Researcher: The target is an ASCH domain-containing protein from Sphingomonadales: MADRLLAFVLGGSKRATCWSVADGQQTQLGKKMVVLDGFGKPRAVVETVELEQRRFCDVDWQFALDEGEGDRALEDWRRGHQNYFARNGGFDPEMMLWCERFRLVEVIGD

The starting minibinder is: QEDFEDFDFELLSEDFTEEQKKMAKKAIKELKARGYKDDKFKAINLSYSGKYPDDYLPVLELV

Here is the predicted structure of the unmutated complex.
Amino acid sequence: MADRLLAFVLGGSKRATCWSVADGQQTQLGKKMVVLDGFGKPRAVVETVELEQRRFCDVDWQFALDEGEGDRALEDWRRGHQNYFARNGGFDPEMMLWCERFRLVEVIGD
Amino acid sequence: QEDFEDFDFELLSEDFTEEQKKMAKKAIKELKARGYKDDKFKAINLSYSGKYPDDYLPVLELV
């Protein structure tokens, strides 16, 4: 559900995300996004502050922590993301990922 | 309030589902009510979780 990830963003623990380079560059440094809740209501503005390509196998624990989804070890992050990519276009440990960090610029209230 | 007016469909990918399009229309209407202008919206993207495979994070680009 959208509201779980949103709660992590609003709480400050989720400040990174990644996706396959095969899906294309979806942001750029300085780009702002409005994050919505599960009903489509705007809840936050975030800004891309880091963007780099890394192989899946080269993603480090600090990035996994910054994704803020509750992984307890790098292997948990890897297992979850391997399963995700295997369902969504294929998995290879050397596949290239866009790795983004973002900052919370604004919380949008009522 | 109307959910469909004044929406710039060029900002939505043809790959978006009807649910994603409806969500984008609703979000843009709310942002307009808060003083954002139409030319600040380019597309909607979803961010998915590796740990929570059924979860997603809907976003709209600001210009």

Modeller: All structures and binding outcomes here are computed predictions, not measurements.

Researcher: Step one changes binder Leu46 to Arg, Tyr48 to Met and Pro58 to Ile. Leu46, on the second strand, has no steady partner; loop residue Tyr48 touches target Tyr84; Pro58, on the third strand, meets target Ala2 and Leu36. What happens?

Modeller: Predicted binding is essentially unchanged, so the starting design remains the baseline. Arg46 forms a salt bridge with target Glu100, Met48 reaches target Lys14 and Phe102, and Ile58 keeps the backbone hydrogen bond to target Leu36. Gains and losses may cancel.

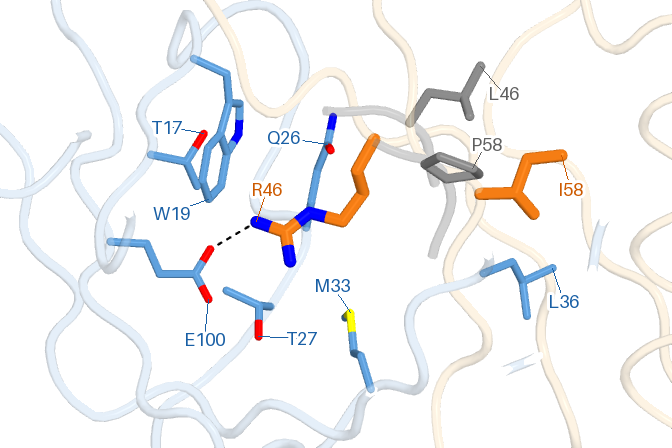
Pro58 to Ile and Leu46 to Arg near target Leu36 and Glu100, with old side chains gray, new ones orange and target residues blue. These views use one predicted model apiece and draw its polar contacts as dashes; a bond that most other predictions lack is treated as absent in the text.

Researcher: What about Asn45 to Gln, Lys51 to Asp and Leu62 to Pro? Asn45 grazes target Gln26 and Met33, Lys51 lies against target Glu69 and Gly70, and Leu62 pairs backbones with target Lys32.

Modeller: Predicted binding is reduced, with no reliable placement. Aspartate may repel target Glu69, and proline could disrupt backbone pairing.

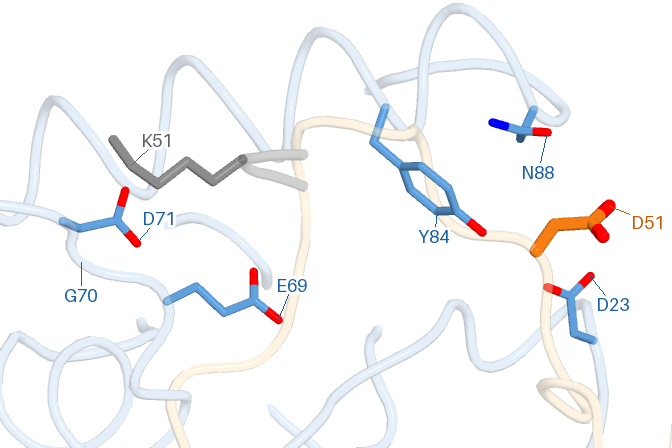
Lys51 to Asp, overlaid on the baseline pose, near target Glu69 and Asp71.

Researcher: Next come Arg34 to Gln and Leu62 to Tyr. Helix residue Arg34 contacts target Ile108 and Gly109, close to the target's like-charged Lys41; Leu62 rests on target Lys32 and Val34.

Modeller: The predicted effect is negative, and the pose is uncertain. Losing arginine's contacts or accommodating a bulky ring may outweigh any relief from repulsion.

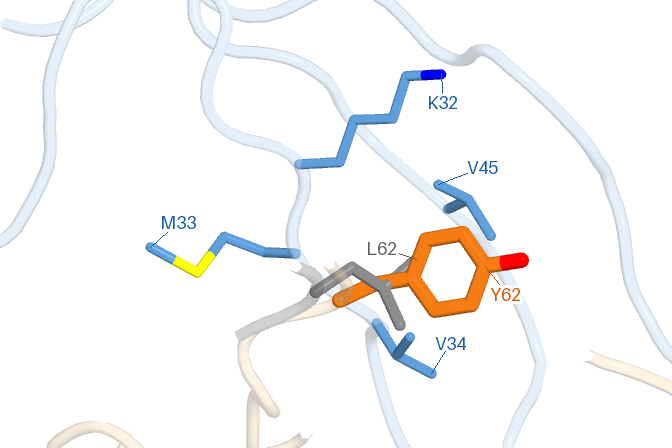
Leu62 to Tyr beside target Lys32 and Val34.

Researcher: And Met23 to Leu with Asp55 to Glu? Met23, on the helix, touches target Leu36 and Gly40. Loop residue Asp55 contacts target Met1 and Leu5 and forms a salt bridge with target Arg4.

Modeller: The modelled interface deteriorates, leaving no dependable contacts to interpret. Both mutations conserve chemistry, so shape may matter.

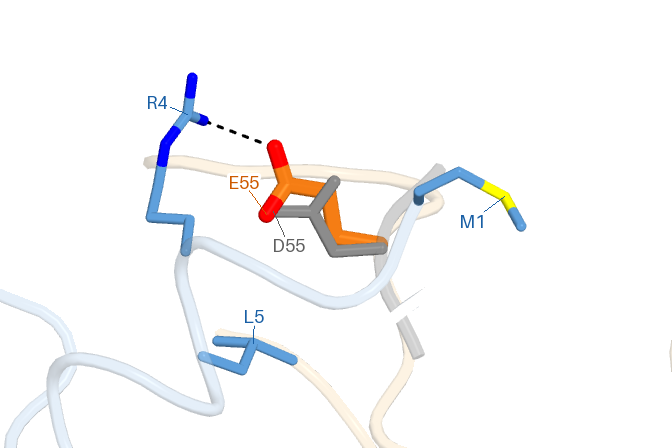
Asp55 to Glu near target Met1, Arg4 and Leu5.

Researcher: Step five combines Pro53 to Gln, Asp55 to Phe and Leu57 to Gln. Pro53 brushes target Arg87, while strand residue Leu57 nestles against target Leu5, Leu6 and Val35.

Modeller: Predicted binding falls, and no clear arrangement emerges. Phenylalanine cannot keep Asp55's salt bridge, and polar glutamine probably suits that hydrophobic patch poorly.

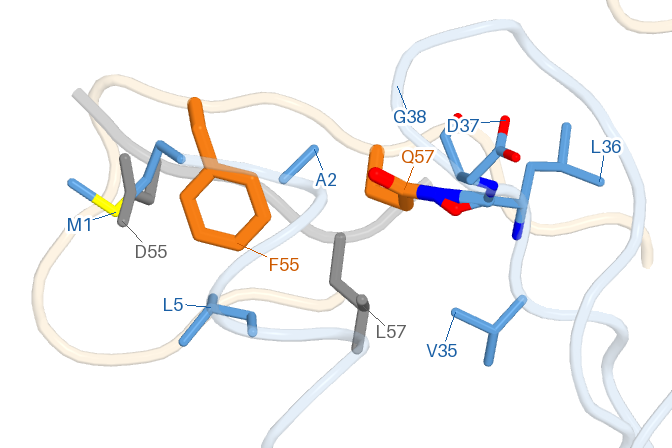
Leu57 to Gln and Asp55 to Phe near target Met1, Leu5 and Val35.

Researcher: How about Pro58 to Ile and Leu60 to Ile? Their backbones hydrogen-bond to target Leu36 and Val34, respectively.

Modeller: The predicted effect is about neutral, and the baseline stays. Both isoleucines touch target Leu36 and both bonds persist, suggesting that the strand pairing tolerates these side chains.

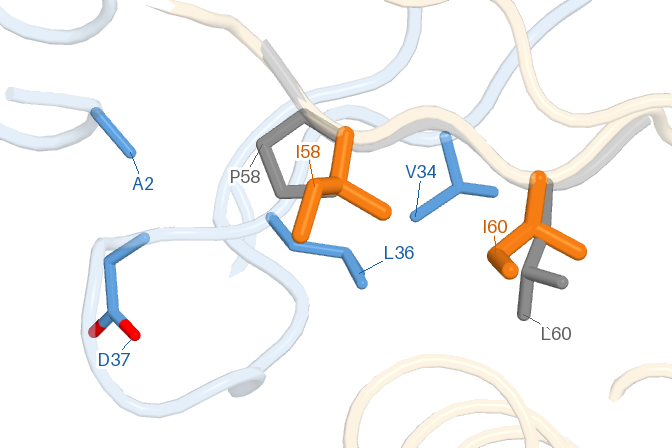
Pro58 to Ile and Leu60 to Ile along target Val34 and Leu36.

Researcher: Now take Ser47 to Asn with Leu57 to Gln. Loop residue Ser47 only skims target Leu5 and Thr17; Leu57 occupies that hydrophobic patch.

Modeller: Predicted binding is reduced, without a trustworthy pose. Gln57 is again a suspect, though not isolated.

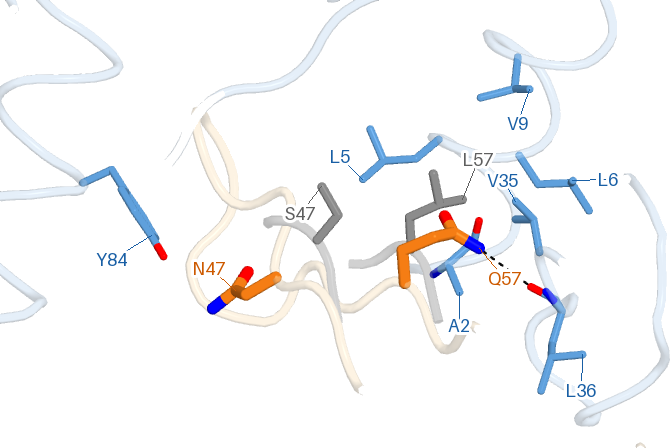
Leu57 to Gln and Ser47 to Asn near target Leu5, Leu6 and Val35.

Researcher: What of Leu57 to Ala at the same patch, plus Tyr36 to Phe, in a loop lightly touching target Val45 and Glu106?

Modeller: The pair has a negative predicted effect, and placement is unresolved. Alanine is nonpolar but short, so binder position 57 may need bulk too.

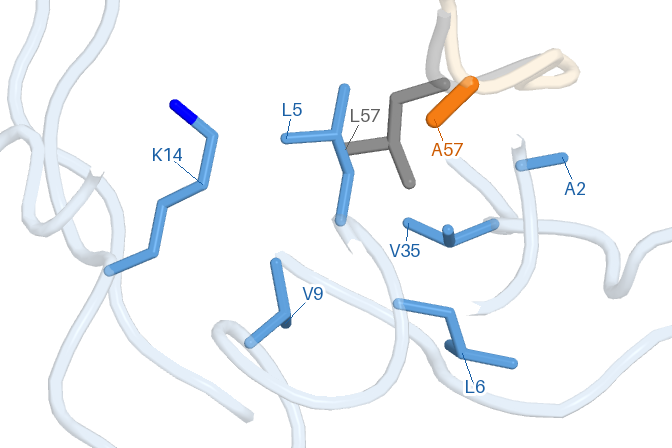
Leu57 to Ala near target Leu5, Leu6 and Val35.

Researcher: Step nine makes Met23 to Thr, beside target Leu36 and Gly40, and Asp55 to Trp, beside target Met1, Arg4 and Leu5.

Modeller: The modelled interface deteriorates, with no convincing pose. Threonine may lack methionine's reach, while tryptophan replaces a charge with bulk.

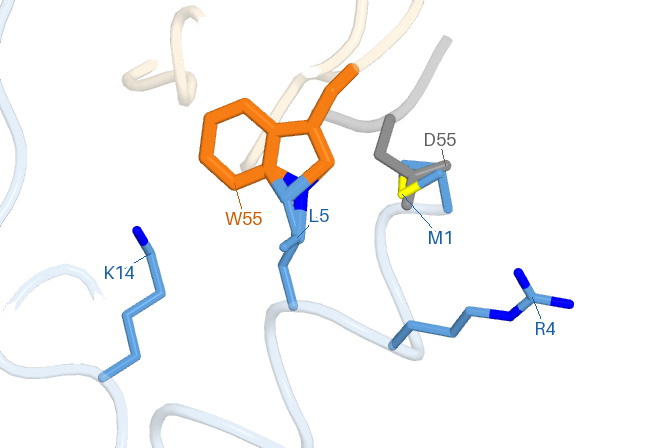
Asp55 to Trp near target Met1 and Arg4.

Researcher: What follows from Leu46 to Arg and Tyr56 to Lys? Leu46 lacks a steady contact, and loop residue Tyr56 leans on target Ala2.

Modeller: Predicted binding is greatly improved, making this the baseline. The pose shifts: Arg46 lies on target Met33 and pairs with target Glu100, Lys56 scarcely reaches target Ala2, and binder Tyr48 trades target Tyr84 for backbone hydrogen bonds to target Lys14 and Thr17. The salt bridge plausibly helps, but it also appears in step one without benefit, so neither mutation earns sole credit.

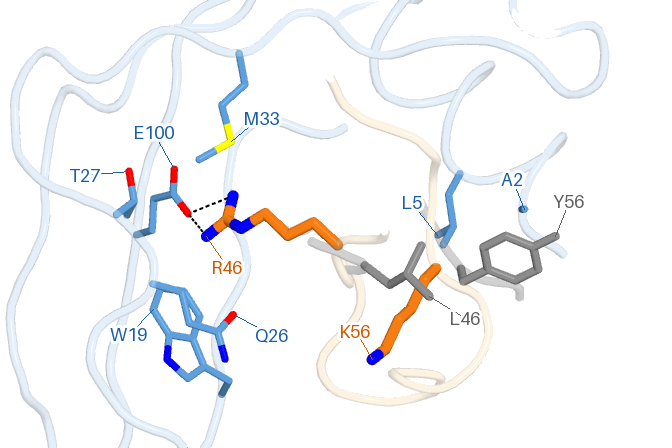
Leu46 to Arg and Tyr56 to Lys near target Met33, Glu100 and Ala2.

Researcher: From there, consider Gly50 to Ser, Asp55 to Glu and Leu60 to Ile. Loop residue Gly50 sits loosely by target Cys18, Glu67 and His81. Asp55 now touches target Met1, and Leu60 meets target Val34 and Leu36.

Modeller: The modelled interface improves, and all three join the baseline. Ser50 fits against target Cys18 and hydrogen-bonds to target Glu67, His81 and, through backbone, Glu69. Glu55 and Ile60 keep similar contacts. A small hydroxyl filling a polar niche is the likeliest explanation, though untested alone.

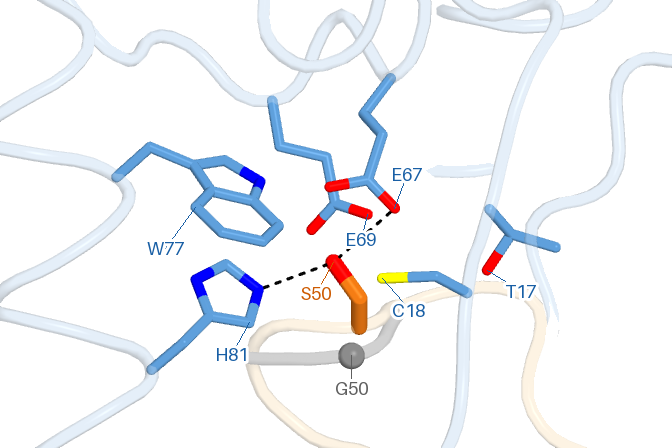
Gly50 to Ser among target Cys18, Glu67, Glu69 and His81.

Researcher: And Tyr48 to Met with Pro58 to Ile? Tyr48 now lies against target Val35, Val46 and Phe102, while Pro58 just grazes target Leu36.

Modeller: Predicted binding is about the same, so neither is kept. Met48 retains the backbone bonds but, of those three partners, only Phe102. Ile58 gains backbone pairing with target Leu36, perhaps compensating.

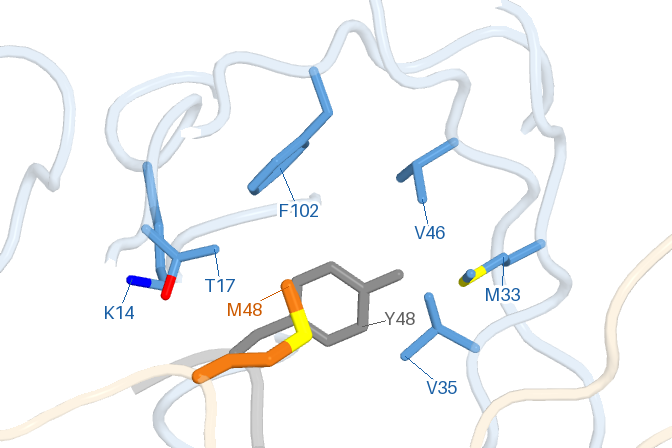
Tyr48 to Met near target Val35, Val46 and Phe102.

Researcher: Next are Met23 to Leu and Asp38 to Ser. Met23 contacts target Leu36 and Gly40; loop residue Asp38 has no regular partner.

Modeller: The predicted effect is strongly negative. Leu23 keeps only target Gly40, and Ser38 makes no steady contact. Lost packing may contribute, but the contacts hardly explain so large a drop.

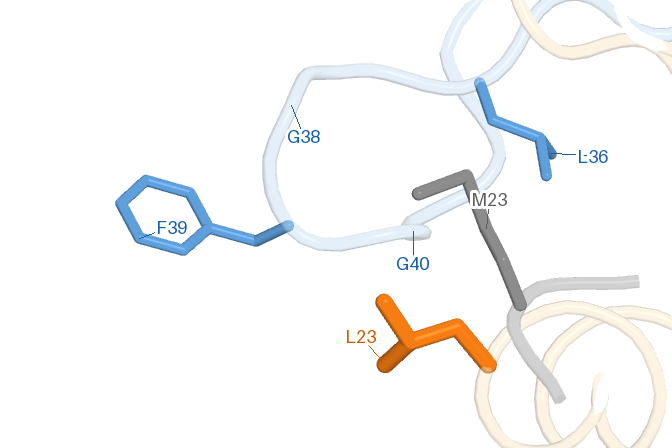
Met23 to Leu near target Leu36 and Gly40.

Researcher: Suppose that same Met23 to Leu accompanies Ser49 to Lys. Ser49, in the loop, touches target Leu5 and hydrogen-bonds to target Glu69.

Modeller: Predicted binding drops sharply. Leu23 moves to target Phe39, Lys49 reaches target His81 and Tyr84, and binder Arg46 and Tyr48 lose hydrogen bonds to target Gln26 and Lys14. The long lysine may displace the loop.

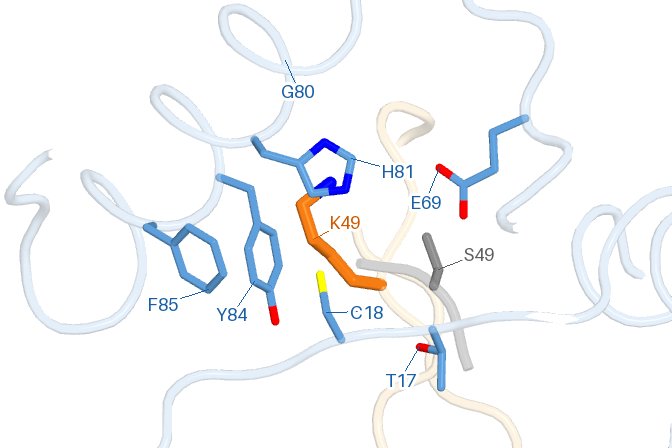
Ser49 to Lys near target Glu69, His81 and Tyr84.

Researcher: What if Ser49 to Lys comes with Gln20 to Asp, a helix position without steady target contact?

Modeller: The modelled interface deteriorates badly. Asp20 stays unengaged. Lys49 gains a salt bridge with target Glu67, yet binder Tyr48 loses its backbone bonds. A new charge pair apparently cannot repay a disturbed loop.

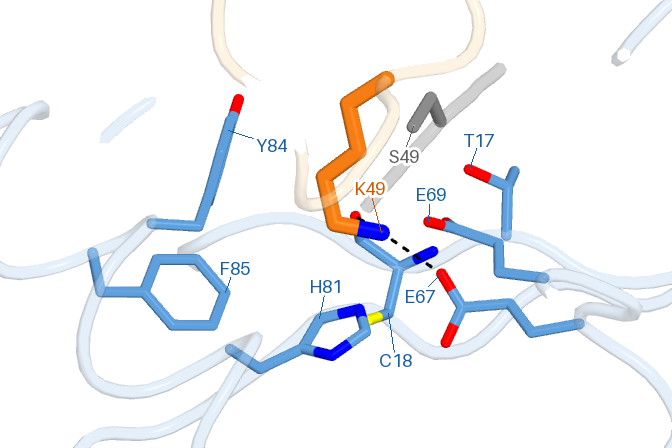
Ser49 to Lys near target Cys18, Glu67 and His81.

Researcher: Step sixteen makes Glu55 to Asp and Pro58 to Leu. Glu55 touches target Met1, and Pro58 brushes target Leu36.

Modeller: Predicted binding is reduced. Asp55 keeps its partner and Leu58 pairs backbones with target Leu36, but binder Met23 leaves that leucine and binder Ile44 loses target Gln26 and Met33. Step twelve tolerates similar losses, so the cause is unclear.

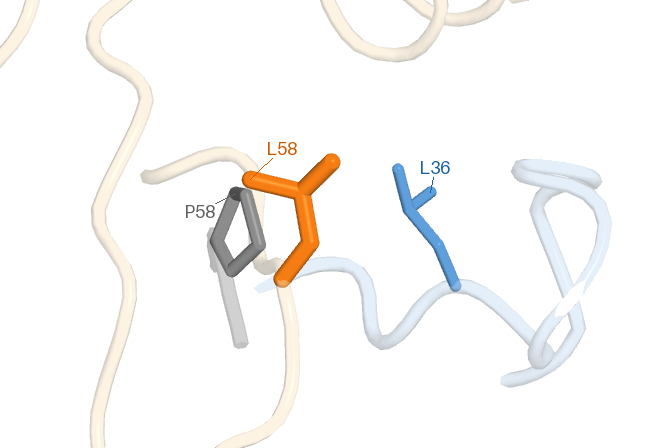
Pro58 to Leu beside target Leu36.

Researcher: How do Leu31 to Glu and Pro58 to Asp fare? Helix residue Leu31 rests on target Val34 and Pro42, with Pro58 at the edge of target Leu36.

Modeller: Their predicted effect is severely negative, with no credible pose. Both put charges against nonpolar surface, where shedding water is probably costly.

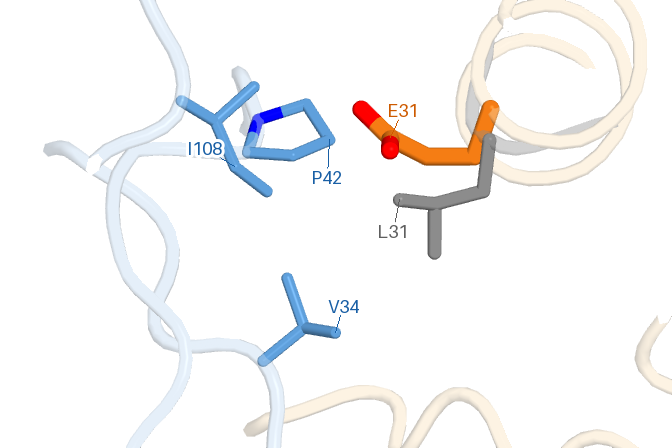
Leu31 to Glu, overlaid on the baseline pose, near target Val34 and Pro42.

Researcher: And Met23 to Leu, Lys37 to Met and Ser49 to Lys? Met23 meets target Leu36 and Gly40, loop residue Lys37 has no steady partner, and Ser49 meets target Leu5 and Glu69.

Modeller: Predicted binding is greatly reduced. Leu23 touches target Phe39 and Gly40, Met37 stays free, and Lys49 pairs with target Glu67, while binder Ile44 and Arg46 lose target Gln26. Leu23 and Lys49 accompany a decline whenever they appear, so either or both may be responsible.

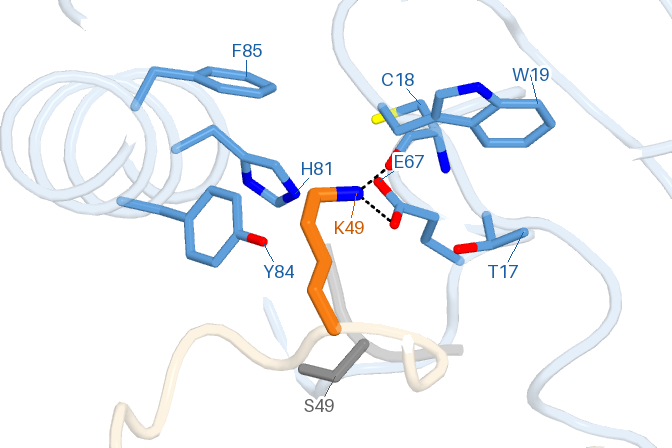
Ser49 to Lys among target Glu67, His81 and Tyr84.

Researcher: Which design comes out best?

Modeller: The one carrying Leu46 to Arg, Gly50 to Ser, Asp55 to Glu, Tyr56 to Lys and Leu60 to Ile, with a confidently modelled interface and predicted binding far above the start: QEDFEDFDFELLSEDFTEEQKKMAKKAIKELKARGYKDDKFKAINRSYSSKYPDEKLPVIELV

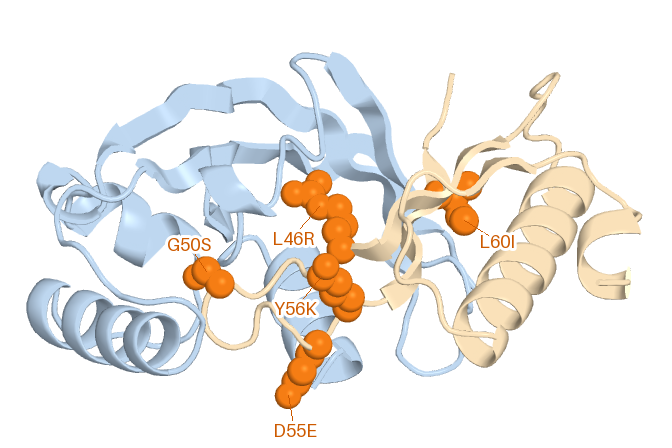
The final complex, with the target pale blue, the binder pale orange and mutated side chains as orange spheres.

Researcher: What does this target want from a binder?

Modeller: Mutations always come in groups here, so individual preferences are inferred. The predictions favor a hydrophobic helix face, with binder Met23, Ala27 and Leu31 covering target Leu36, Pro42 and Val34, and backbone pairing from binder positions 60 and 62 to target Val34 and Lys32. They also favor Arg46 reaching target Glu100, together with Lys56, and small polar serines at 49 and 50 bonding to target Glu69, Glu67 and His81. Binder position 57 seems to prefer leucine and 55 an acidic residue, while 48 tolerates methionine and 58 isoleucine.

They disfavor leucine or threonine at binder position 23, lysine at 49, aromatics at 55, small or polar residues at 57, proline or tyrosine at 62, and negative charge at 31, 51 or 58.